Side-chain swaps in a minibinder against a DUF5615 protein

The target is a bacterial DUF5615 domain-containing protein.

Target sequence: MTTIWVDAHLSPAIATWITITFSITALALRDLGLRDAEDAEIFQAAKAQGVILMTKDSDFVDLVDRLGSPPQIIWLTCGNTSNARLKEILSVTLPEALKLLRSGEALVEITGN

Starting binder: DVRLVFEDSEYGRRGRIDVDRRIADQILDYLRDNRIRDLRRLLRREYPELRGVASVEIRIRERRRGDDRDRERRVIYQLLD

In silico complex, binder last:
Amino acid sequence: MTTIWVDAHLSPAIATWITITFSITALALRDLGLRDAEDAEIFQAAKAQGVILMTKDSDFVDLVDRLGSPPQIIWLTCGNTSNARLKEILSVTLPEALKLLRSGEALVEITGN
Amino acid sequence: DVRLVFEDSEYGRRGRIDVDRRIADQILDYLRDNRIRDLRRLLRREYPELRGVASVEIRIRERRRGDDRDRERRVIYQLLD
């Protein structure tokens, strides 16, 4: 079962939209009680559950480089975007990112215009 | 070493492009500097087969001295607005 945790810097509405649109489980860190948690705490929780962490924060990329997977990381490098624009990017890119993650990749970057 | 992987919109087959060194260096510079609009312009100009493609996987292989394993970076780039 694929589960995505959506970083607190992203709107919880993104997690809801991913769940509905792709028929997978996506949960906002805010709803998991991790809104104000340090990056190391979030990483360890995500590791324990074996989830994919979707984030804009390069600190989680650094963590997975040093400590290894799990968790797996989707790193959003598309800059400051509206929720609507992020949904447009993810509609096109997330299916391919998930294929790579399911094949064993620890980290996939997503970006767009 | 950079490779582009994409789905050919006309036939639904995956296309692959081995990027020459000069263009690869530009791609990496644009990604590092977050010059995403310039990256789109470069890719569409240099690779006409990407016109009409919704997304492309940019595979970046980094050669490591003394290590048998290459590290691969996978960037999924949305081409269409």

Every structure and every effect on binding described here comes from computational prediction, not measurement.

Round 1. Problem: Explain whether the binder with swaps S55D, R71K and R73P gains or loses predicted affinity compared with its parent, the starting design. Solution: It loses a great deal, and the parent stays. The parent's R71 and R73 form salt bridges with target D65 and E109, whereas the variant has no reliable placement. Proline removes a charge and may disrupt the binder's fourth strand, but any of the swaps could be responsible.

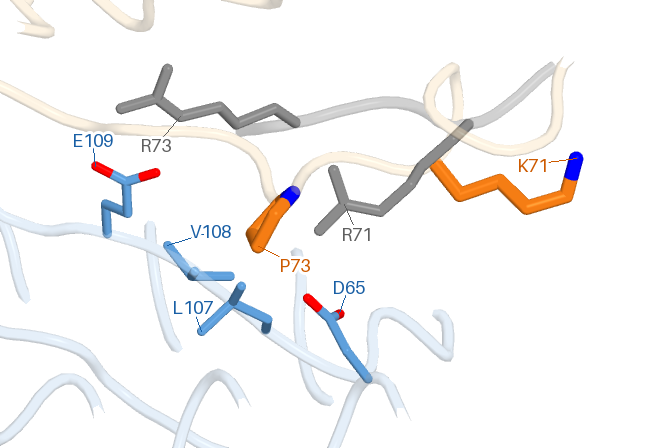
R71K and R73P near target D65 and E109, with old side chains gray, new ones orange and target residues blue. These views use one predicted model apiece and draw its polar contacts as dashes; a bond that most other predictions lack is treated as absent in the text.

Round 2. Problem: Do E57W and Y77K leave predicted binding intact? Solution: No, they severely impair it and are dropped. Binder E57 rests against target L100, and binder Y77 against target T111 and G112. With both replaced, no convincing complex forms, and their effects cannot be separated.

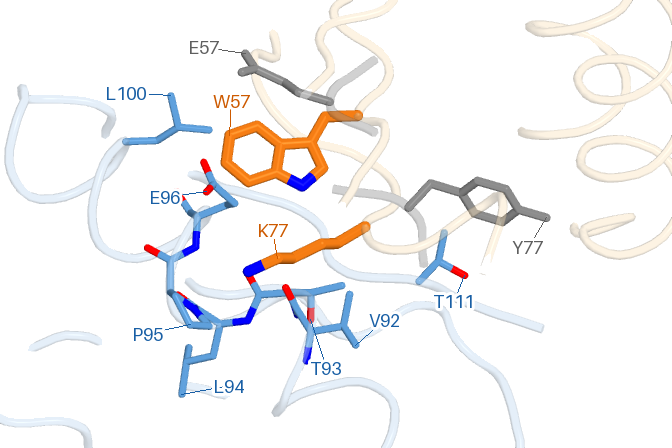
E57W and Y77K near target E96, L100 and T111.

Round 3. Problem: Will E57R let the binder engage the target more strongly in the prediction? Solution: No, far less strongly, so E57 stays. Replacing this one third-strand glutamate beside target L100 leaves the docking uncertain. A positive charge might seem to suit nearby target E96, so simple charge pairing does not explain the loss.

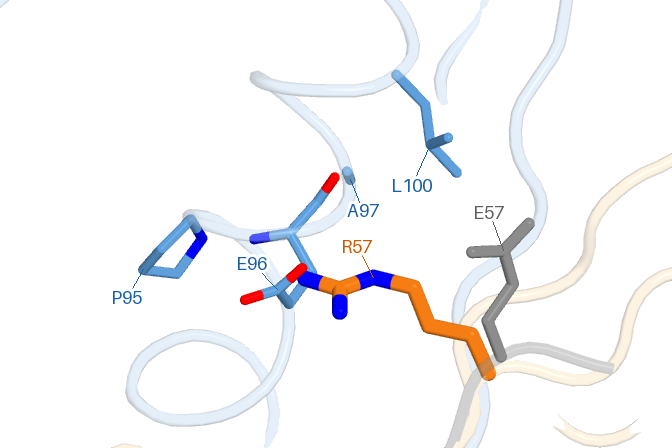
E57R near target E96 and L100.

Round 4. Problem: Are R73N, V75N and Q78H predicted to make this binder stickier? Solution: No, much less sticky, and the parent stands. Its R73 and V75 meet target E109, while its Q78 hydrogen-bonds to target R85 and lies against I89 and V92. The variant finds no dependable fit, perhaps because several fourth-strand contacts are disturbed together.

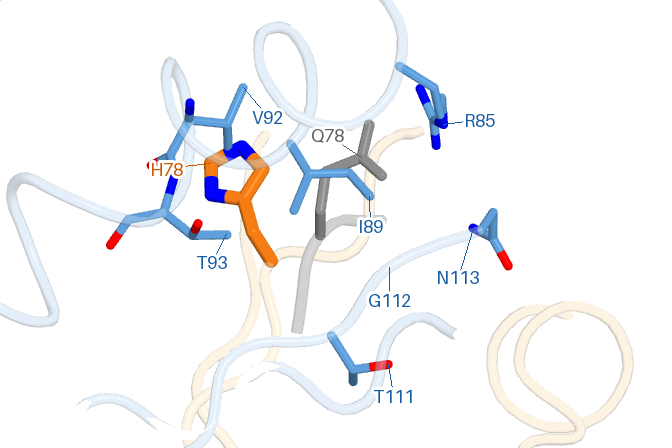
Q78H near target R85, I89 and V92.

Round 5. Problem: Explain whether the S55M, V75Y and I76Q variant gains or loses predicted affinity. Solution: It loses heavily and is discarded. Binder I76 nestles among target T93, E96, A97 and L100, its backbone pairing with E109 and T111. The variant cannot be placed with confidence. Burying polar glutamine is a plausible cost, though that swap is not isolated.

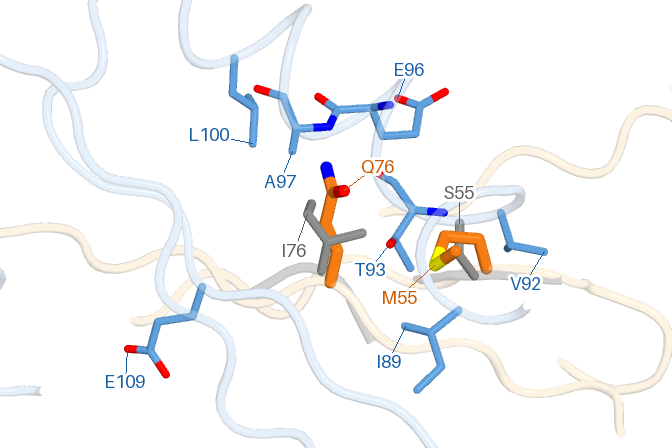
I76Q and S55M near target V92, T93, A97 and L100.

Round 6. Problem: Do A54P, S55W and I76V leave predicted binding intact? Solution: Yes, and they improve it, giving a new parent. Binder S55 only grazes the target helix, whereas W55 lies against its V92 and E96. Binder V76 keeps the backbone pairing but gives up target L100, and P54, like the alanine, merely brushes target V92. Tryptophan's broad ring may help, but the gain belongs to the set.

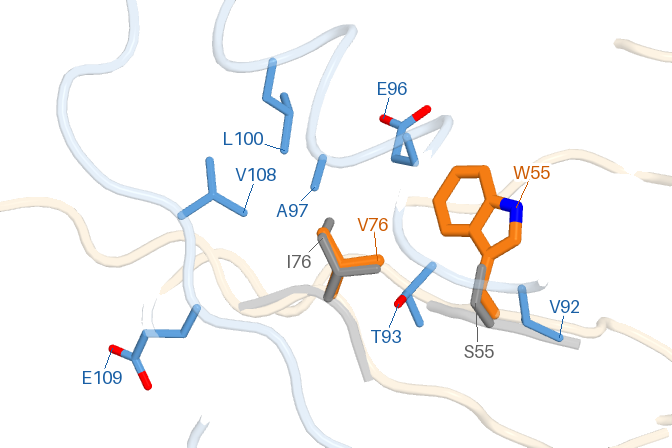
I76V and S55W near target V92, E96 and A97.

Round 7. Problem: Will I36S let the modelled binder engage more strongly? Solution: Yes, more strongly, and it is carried forward. In the binder's second helix, isoleucine leans on target G112 and N113, while serine hydrogen-bonds to their backbone. Binder Q78 and L79 also gain backbone hydrogen bonds to N113. A small polar group seems to suit the target's chain end.

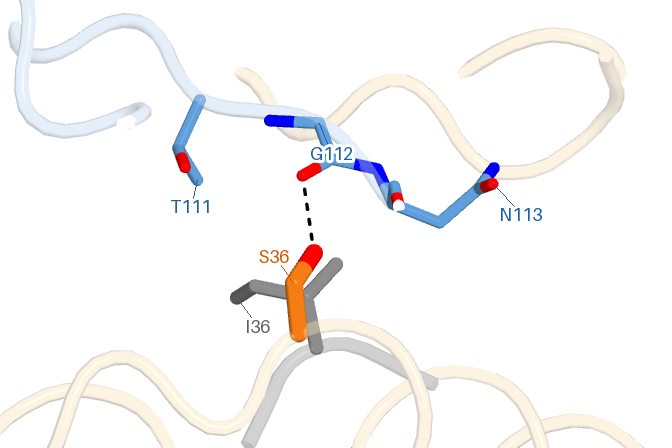
I36S near target G112 and N113.

Round 8. Problem: Are E7D and N34S expected to make the binder stickier? Solution: No, about equally sticky, so neither is kept. Binder E7 skims target K99, and binder N34 skims target T77 to G79 and T111. The shorter replacements make no lasting contact, and apparently little is lost.

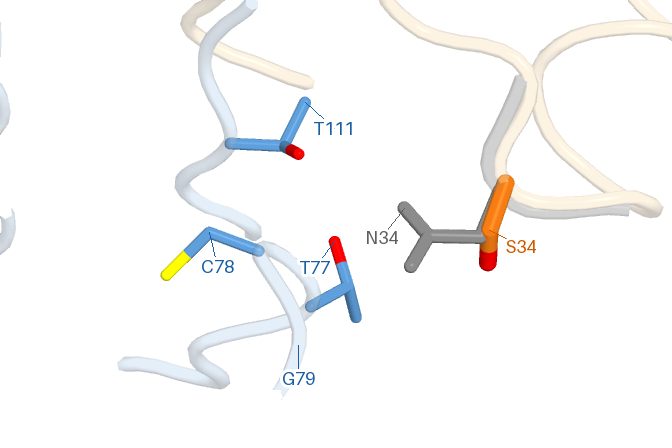
N34S near target T77, C78 and G79.

Round 9. Problem: Explain whether the W55S and Q78F variant gains or loses computed affinity. Solution: It loses by a wide margin, leaving the parent in place. The binder shifts, and S55 lacks tryptophan's hold on the target helix. Binder F78 sits against target T111 and G112, without glutamine's hydrogen bond to R85. Both losses may matter.

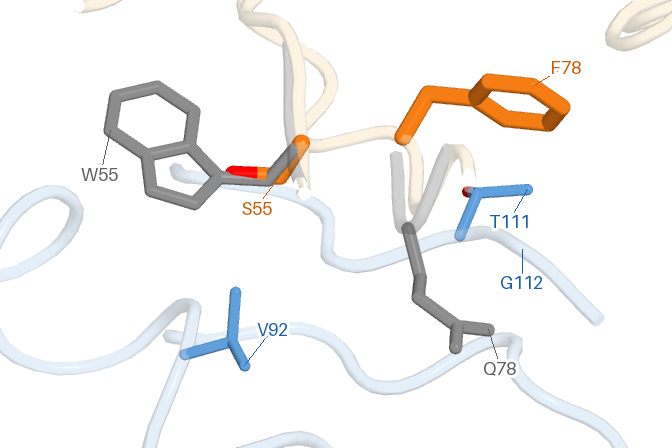
Q78F and W55S with target V92, T111 and G112.

Round 10. Problem: Do S36Y and Q78V leave modelled binding intact? Solution: No, they badly impair it and are set aside. No clear binding mode emerges. Tyrosine may crowd target G112 and N113 where serine fits, and valine cannot reproduce glutamine's hydrogen bond to target R85.

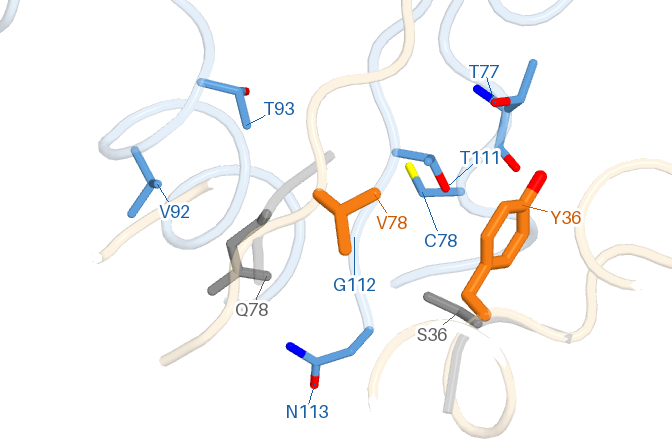
Q78V and S36Y near target V92, G112 and N113.

Round 11. Problem: Will E57D, V75A and L79Y let the binder engage more strongly in the prediction? Solution: No, far less strongly, and the parent remains. The variant's placement is unreliable. Shortening binder E57 and V75 may weaken their packing with target L100 and E109. Binder L79 bonds to target N113 through its backbone, so tyrosine's part is unclear.

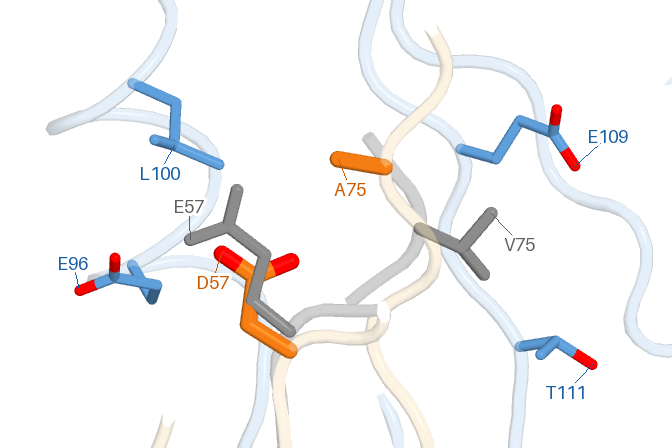
V75A and E57D near target L100 and E109.

Round 12. Problem: Are L31S, W55L and R74K predicted to make the binder stickier? Solution: No, far less sticky, so none is adopted. The parent's R74 forms a salt bridge with target E105, its W55 covers target V92 and E96, and its L31 hardly reaches target T111. The variant has no trustworthy fit. Lysine keeps the charge, so altered shape or folding may be responsible.

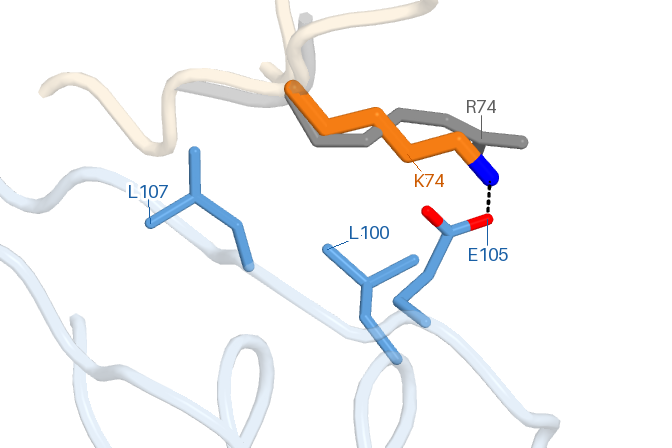
R74K near target L100, E105 and L107.

Round 13. Problem: Explain whether the E57K and L79V variant gains or loses predicted affinity. Solution: It suffers a large loss and is dropped. The binder moves, taking position 57 from target L100 to a salt bridge with E105, and position 79 from target N113 to T93. Binder R14 loses its salt bridge with target E96. The new contacts apparently cannot replace the old arrangement.

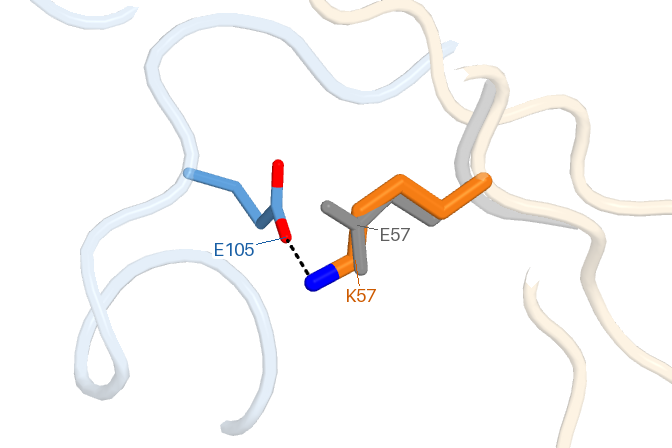
E57K with target E105.

Round 14. Problem: Does V76H leave computed binding intact? Solution: No, it greatly impairs it, so valine stays. Binder V76 fits against target T93, E96 and A97, while histidine yields no credible complex. Since isoleucine also serves and the glutamine variant fares poorly, this spot probably prefers an aliphatic side chain.

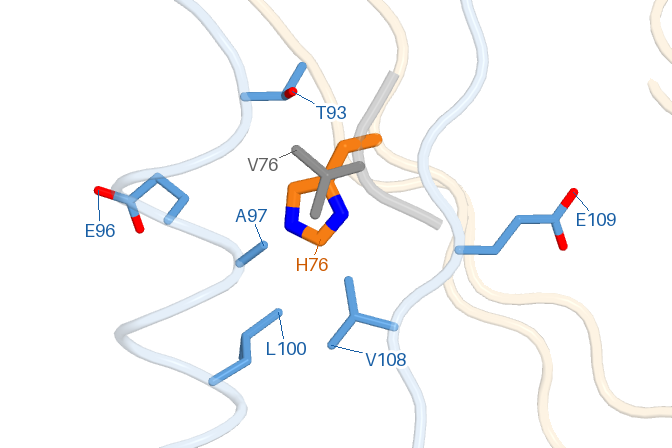
V76H near target T93, E96 and A97.

Round 15. Problem: Will Y77F and D81N let the modelled binder engage more strongly? Solution: Yes, more strongly, and both enter the parent. Binder F77 keeps target T111 and G112 but releases N113, while N81 gives up aspartate's salt bridge with target R85. Binder N34 gains a hydrogen bond to the backbone of target C78, and binder S36 trades its bond to G112 for packing. These mixed changes offer no clear cause.

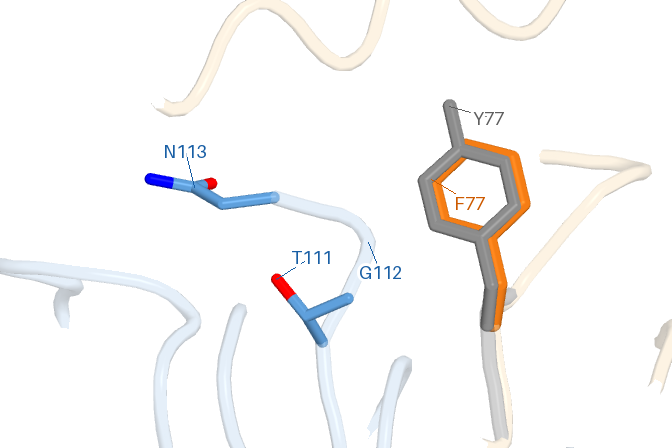
Y77F near target T111, G112 and N113.

Round 16. Problem: Is D70L expected to make the binder stickier? Solution: No, about equally sticky, and the parent is unchanged. Neither side chain at this binder loop position holds a target contact, which probably explains the indifference.

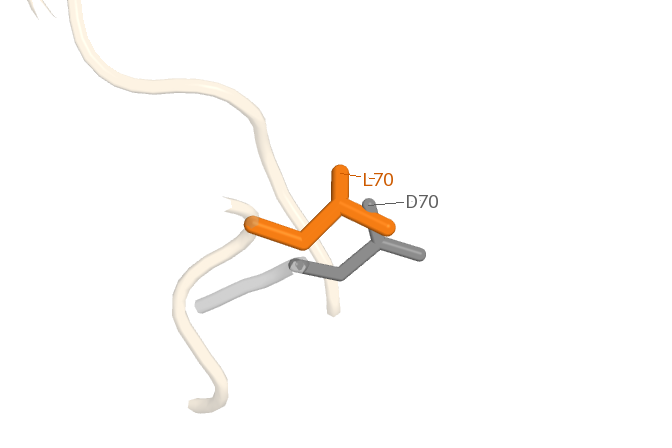
D70L, with no target residue close enough to draw.

Round 17. Problem: Explain whether the E72D variant gains or loses predicted affinity. Solution: Neither; it is roughly conserved, and E72 stays. Although it sits in the binder's fourth strand between two salt-bridging arginines, neither acid steadily touches the target.

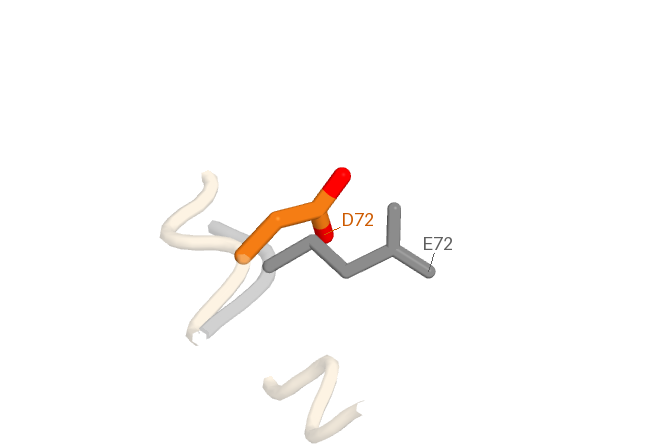
E72D, with no target residue close enough to draw.

Round 18. Problem: Does R40E leave predicted binding intact? Solution: No, it impairs it, so arginine stays. Binder R40, in the second helix, sits near like-charged target R85 but hydrogen-bonds to the backbone of G112. Glutamate bonds to target N113 instead, and binder N34 loses its bond to target C78. These changes may outweigh the relief of repulsion.

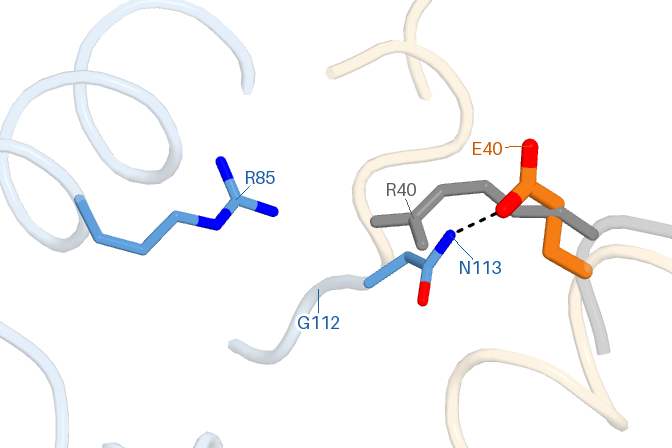
R40E near target R85, G112 and N113.

The best design comes from round 15. It carries I36S, A54P, S55W, I76V, Y77F and D81N, and is predicted to bind far better than the start, with a confidently modelled interface.

Final binder: DVRLVFEDSEYGRRGRIDVDRRIADQILDYLRDNRSRDLRRLLRREYPELRGVPWVEIRIRERRRGDDRDRERRVVFQLLN

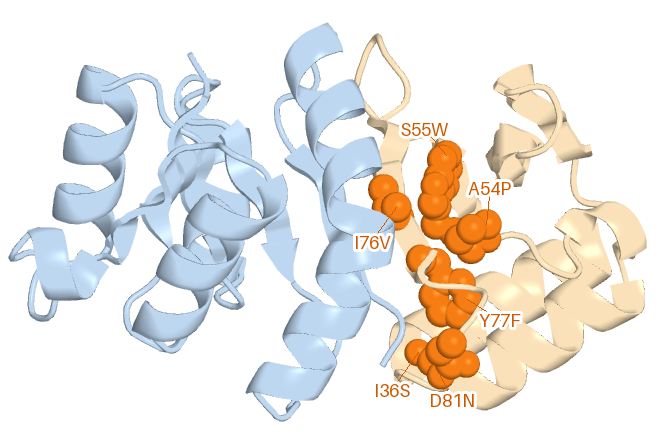
The final complex, with the target pale blue, the binder pale orange and side chains that differ from the start as orange spheres.

What does this target want? The predictions favor a binder strand whose backbone, at positions 74, 76 and 78, pairs with target E109 and T111. They favor a compact aliphatic residue at 76, glutamate at 57 beside target L100, and a small hydrogen-bonding residue at 36. Arginine is preferred to glutamate at 40. Less certainly, since these positions change only in groups, they favor tryptophan at 55, an aromatic ring at 77, glutamine at 78, and arginines at 71, 73 and 74 facing target D65, E109 and E105. They argue against polar residues at 76, proline within the pairing strand, and charge reversals justified by a single neighbor.